The starting design is an antibody Fv modelled against the strands and adjoining loops of a YecR-like lipoprotein from Alphaproteobacteria.

Target: MRRKSTIFFVLSVGMLAACAQPVSKTPLPVDGSRADGSVVLAFQHNPQIEIPQVDWDAAQRNALSRCNAWGYRNANPFEGVQTTCQAANGYGCLQATTARTYQCTN

Starting design: VH: EVTLKESGPALVKPTQTLTLTCTFSGFSLSTSRARFGWIRQPPGKALEWLANILWDDKKRYNPSLKNRLTISKDTSKNQVVLTMTNMDPVDTATYYCARLPGSRFAVWGQGTMVTVSS VL: DIQMTQSPSSLSASVGDRVTITCLASEDIGNSLAWYQQKPGKAPKLLIYAGFILQSGVPSRFSGSGSGTDYTLTISSLQPEDFATYYCQQSYDELRTFGGGTKVEIK

Every structure here, and every verdict on whether a mutation helps, harms or preserves binding, is computed rather than measured. Numbering is sequential along each chain, and antibody residues are marked heavy or light.

Heavy Arg33 lies against target Phe78, and heavy Trp55 covers target Gln103 and Thr105. Light Ser32 and Ala50 meet target Asp31, while light Ile53 rests on target Thr97. Salt bridges join heavy Arg99 to target Glu79 and light Arg96 to target Asp36.

## Heavy 99

In silico, mutating heavy arginine 99 to tyrosine should leave affinity about the same. The salt bridge from CDR-H3 to target Glu79 becomes a hydrogen bond, which suggests that a neutral donor can stand in for the charge. The starting sequence remains the working design.

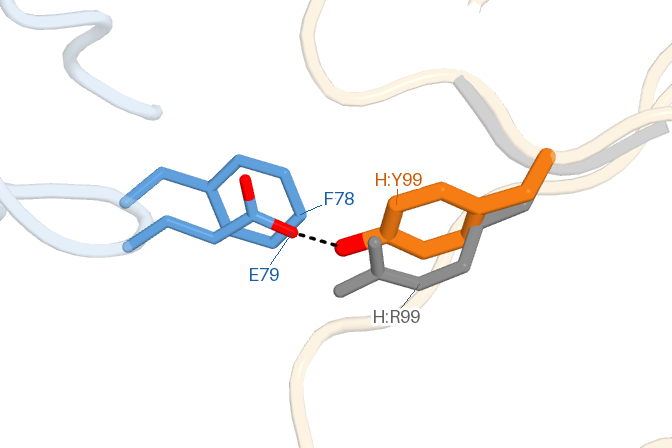
Heavy arginine 99 (gray) to tyrosine (orange), with target Phe78 and Glu79 in blue. Here and below, any dashes link polar atoms that lie close in one sampled model; the discussion ignores those that don't recur across predictions.

## Light 50

According to the structural model, light alanine 50 to lysine sharply decreases binding. The alanine sits against target Asp31, and with lysine the antibody has no reliable placement. Lysine might have paired with that acid, but there may be too little room. Alanine stays.

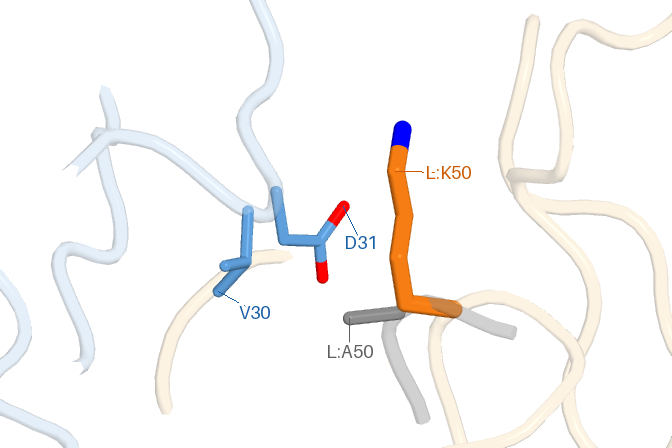
Light alanine 50 to lysine, with target Val30 and Asp31.

## Light 53

For light isoleucine 53 to aspartate, the prediction is a large setback. Isoleucine leans on target Thr97, whereas the mutant yields no trustworthy complex. Putting a carboxylate where a hydrocarbon packs probably costs hydration without repayment, and the mutation is dropped.

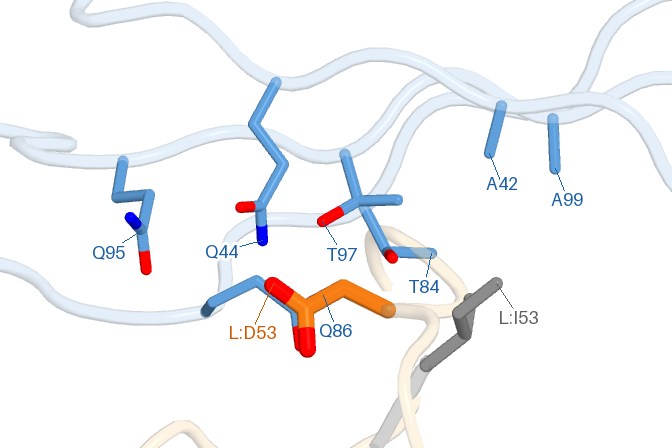
Light isoleucine 53 to aspartate, laid onto the earlier pose, with target residues including Thr97 and Ala99.

## Heavy 99 and light 32

If heavy arginine 99 to tyrosine is combined with light serine 32 to aspartate, binding is expected to fall steeply. The serine hydrogen-bonds to target Asp31 and the Gly32 backbone; the mutant's contacts cannot be read with confidence. Since the tyrosine alone is neutral, suspicion falls on an acid placed beside target Asp31. Neither mutation is kept.

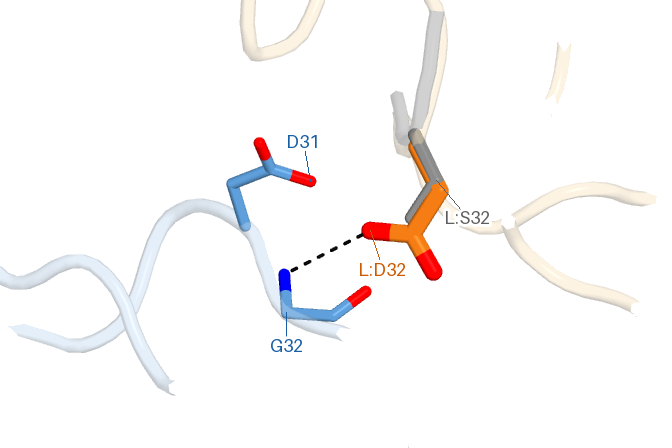
Light serine 32 to aspartate, with target Asp31 and Gly32.

## Light 96

Changing light arginine 96 to asparagine roughly preserves predicted affinity. The salt bridge to target Asp36 disappears and asparagine makes no lasting contact, so the bridge appears to bring little net benefit. The working design is unchanged.

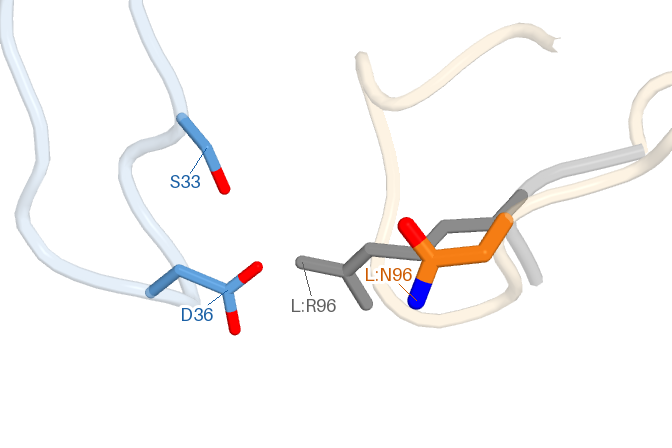
Light arginine 96 to asparagine, with target Ser33 and Asp36.

## Heavy 100 and light 53

The design containing heavy leucine 100 to phenylalanine and light isoleucine 53 to glutamine is predicted to bind far more loosely. The leucine only grazes target Phe78, the isoleucine rests on target Thr97, and their replacements give no dependable structure. This fits a preference for hydrocarbon at light 53, though the bulkier phenylalanine could also be responsible. Both are discarded.

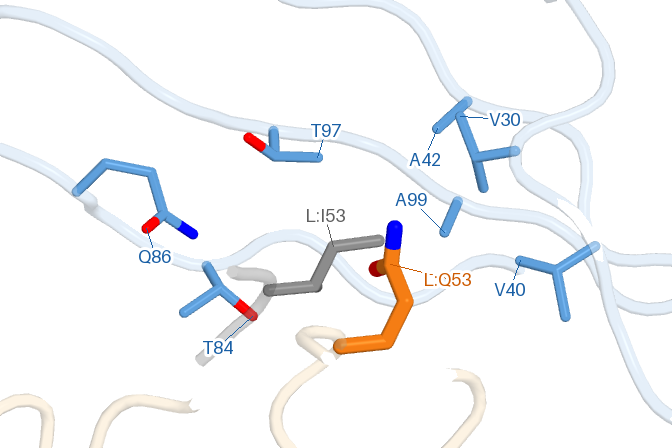
Light isoleucine 53 to glutamine, with target residues including Thr97 and Ala99.

## Heavy 33

In silico, heavy arginine 33 to tryptophan should raise affinity greatly. Arginine lies against target Phe78 alone, while the indole spreads across target Asn76, Phe78, Gln103 and Thr105. A broad, uncharged side chain plausibly suits this patch better.

Elsewhere, heavy Arg35 replaces heavy Leu54 against target Asp36, light Tyr49 meets target Val40, and light Ser32 loses its bond to target Asp31. This becomes the working design.

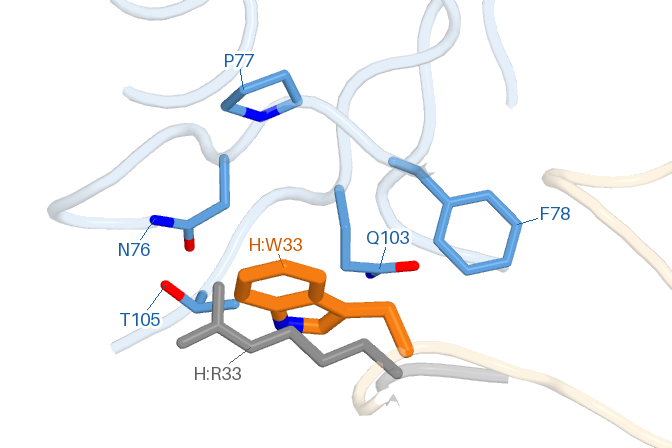
Heavy arginine 33 to tryptophan, with target Asn76, Pro77, Phe78, Gln103 and Thr105.

## Light 49

In the structural model, light tyrosine 49 to methionine decreases binding. Either side chain reaches target Val40 from this framework position, but hydrogen bonds are lost from heavy Arg35 to the target Asp36 backbone and from heavy Arg104 to target Thr101. Gains around target Asp31, Ala35 and Asp36 apparently do not compensate. The rigid ring may help seat the interface, and it stays.

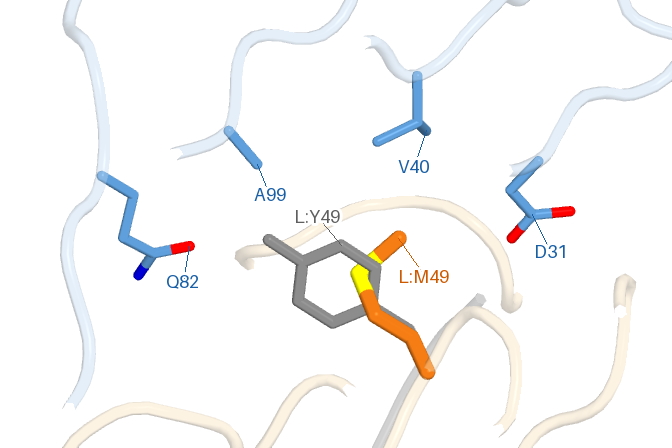
Light tyrosine 49 to methionine, with target Asp31, Val40, Gln82 and Ala99.

## Light 96 revisited

For light arginine 96 to methionine, the computed verdict is an improvement. Methionine gives up the salt bridge and merely brushes target Asp36, but heavy Arg60 now pairs with that acid and heavy Leu54 returns to it.

The heavy chain may offer the better partner. Removing the charge is unlikely to be the whole explanation, since asparagine is neutral in the starting design; methionine's nonpolar length or the changed background may matter. Methionine joins the working design.

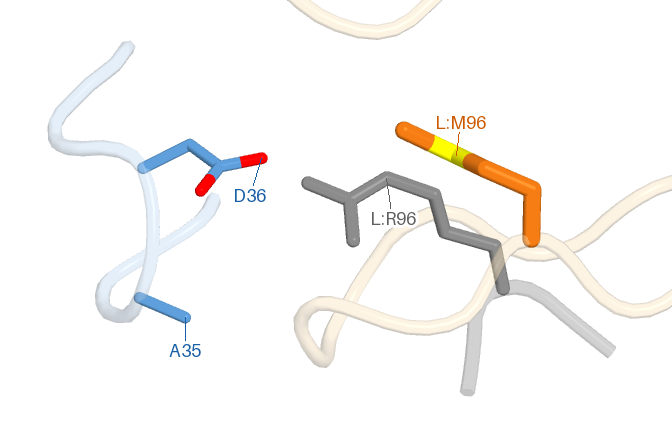
Light arginine 96 to methionine, with target Ala35 and Asp36.

## Light 52

If light phenylalanine 52 is mutated to tyrosine, predicted binding stays about flat. Both rings lie on target Val30, and the backbone hydrogen bond to target Gln86 persists. The hydroxyl seems to add nothing, so phenylalanine remains.

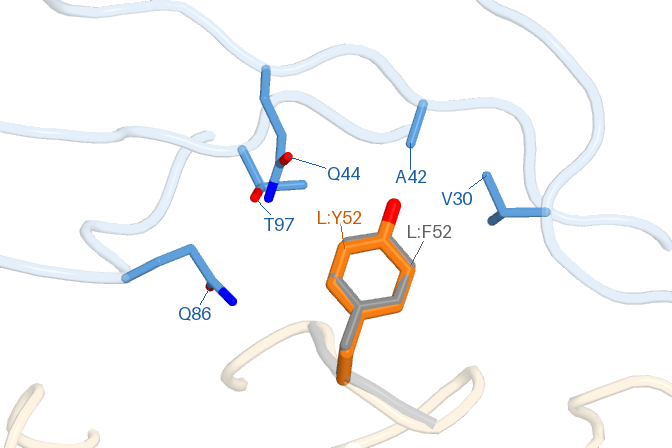
Light phenylalanine 52 to tyrosine, with target residues including Val30 and Gln86.

## Light 31

Introducing light asparagine 31 to proline lowers modelled affinity. Asparagine hydrogen-bonds to the target Val30 backbone; proline has no donor and instead sits against target Asp31. Light Ser32 switches its bond from target Gly32 to Asp31, suggesting a shifted CDR-L1. Heavy Ser103 and light Tyr49 also lose contacts, although heavy Ala34 reaches target Phe78. Asparagine is retained.

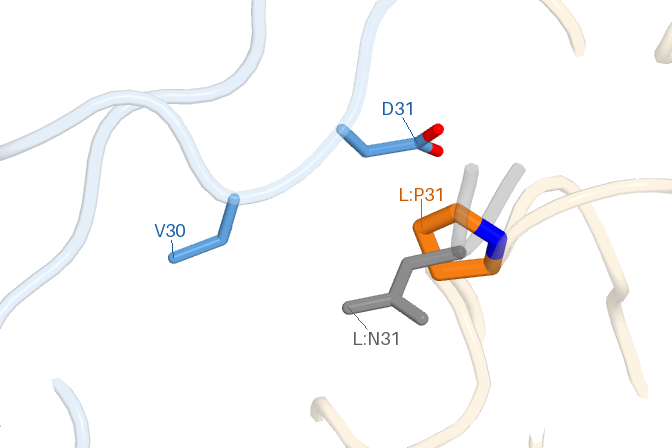
Light asparagine 31 to proline, with target Val30 and Asp31.

## Heavy 104

The design carrying heavy arginine 104 to tryptophan is expected to bind much more loosely. A hydrogen bond to target Thr101 is traded for packing against target Val40, which light Tyr49 now leaves. Heavy Ser103 and light Asn31 lose hydrogen bonds while heavy Trp55 and light Ser32 gain them. The indole may be crowding an occupied site, and arginine stays.

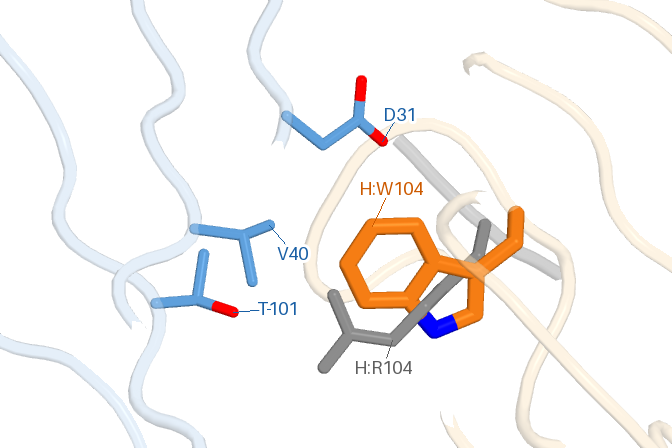
Heavy arginine 104 to tryptophan, with target Asp31, Val40 and Thr101.

## Heavy 99 and light 92

In silico, heavy arginine 99 to asparagine with light tyrosine 92 to valine should lower affinity. Neither newcomer holds a steady contact, so the bridge to target Glu79 goes, along with the tyrosine's faint touch on target Gly32 to Arg34. Asparagine may be too short to reach the acid as arginine and tyrosine do, but the mutations' effects cannot be separated. Neither is carried forward.

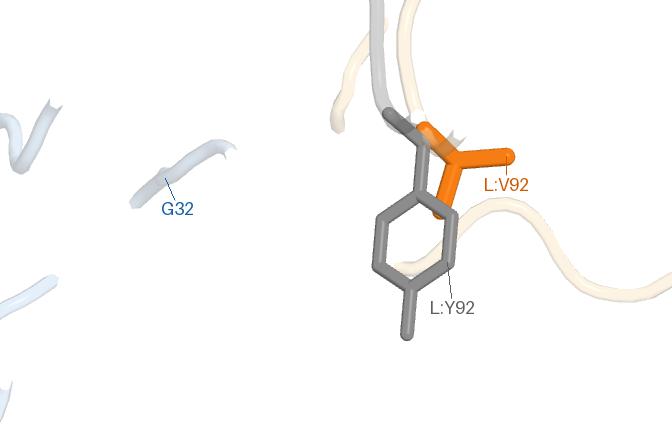
Light tyrosine 92 to valine, with target Gly32.

## Heavy 60 and heavy 103

According to the model, heavy arginine 60 to lysine with heavy serine 103 to asparagine decreases binding. Arginine bridges to target Asp36 and bonds to the target Ala35 backbone, whereas lysine scarcely reaches the acid. Serine's hydrogen bond to target Ser38 likewise fades to a glancing contact. Similar chemistry apparently misses the required geometry at one or both sites, and the working design stands.

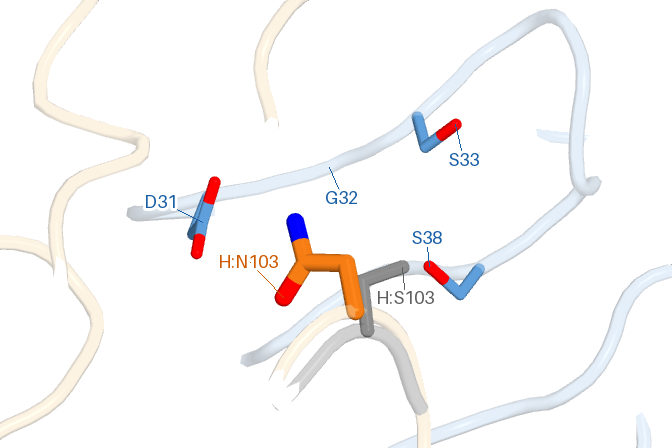
Heavy serine 103 to asparagine, with target Asp31, Gly32, Ser33 and Ser38.

## Heavy 33 and light 94

For heavy tryptophan 33 to leucine with light glutamate 94 to lysine, the prediction is an improvement. Leucine keeps target Asn76 and Phe78 but relinquishes Gln103 and Thr105, which heavy Trp55 still covers. Lysine rests on target Ala35 just as glutamate does. Light Tyr92 gains a backbone hydrogen bond to target Ser33, and heavy Arg60 loses its bond to target Ala35.

These contacts do not clearly explain the gain. The charge reversal may suit a loop bearing target Asp31 and Asp36, but neither mutation can be credited alone. Both are kept.

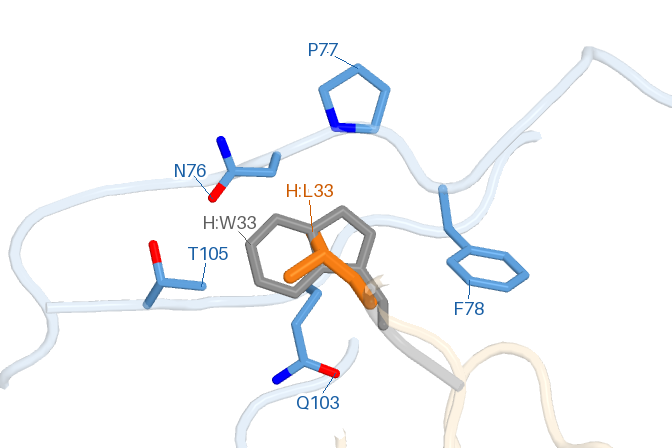
Heavy tryptophan 33 to leucine, with target Asn76, Pro77, Phe78, Gln103 and Thr105.

## What the target wants

The best design carries heavy Leu33, light Lys94 and light Met96. It is predicted to bind far better than the start, with a confidently modelled interface.

Final design: VH: EVTLKESGPALVKPTQTLTLTCTFSGFSLSTSLARFGWIRQPPGKALEWLANILWDDKKRYNPSLKNRLTISKDTSKNQVVLTMTNMDPVDTATYYCARLPGSRFAVWGQGTMVTVSS VL: DIQMTQSPSSLSASVGDRVTITCLASEDIGNSLAWYQQKPGKAPKLLIYAGFILQSGVPSRFSGSGSGTDYTLTISSLQPEDFATYYCQQSYDKLMTFGGGTKVEIK

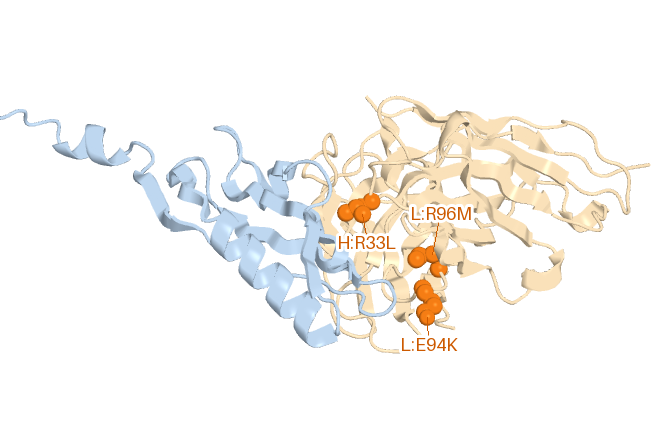
The final complex, with the target pale blue, the antibody pale orange and side chains that differ from the start as orange spheres.

The predictions favor a hydrophobic side chain at heavy 33 against target Asn76 and Phe78, alongside heavy Trp55. At target Asp36 they favor arginine at heavy 60 with methionine at light 96, and possibly lysine nearby at light 94. Target Glu79 appears to want a long hydrogen-bond donor at heavy 99, and target Thr101 suits heavy Arg104.

On the light chain, they favor keeping polar Asn31 and Ser32 and small Ala50 around target Asp31, with Tyr49 on target Val40, an aromatic ring at 52 on target Val30, and Ile53 on target Thr97. They argue against lysine at light 50, aspartate at light 53 and probably light 32, proline at light 31, methionine at light 49 and tryptophan at heavy 104.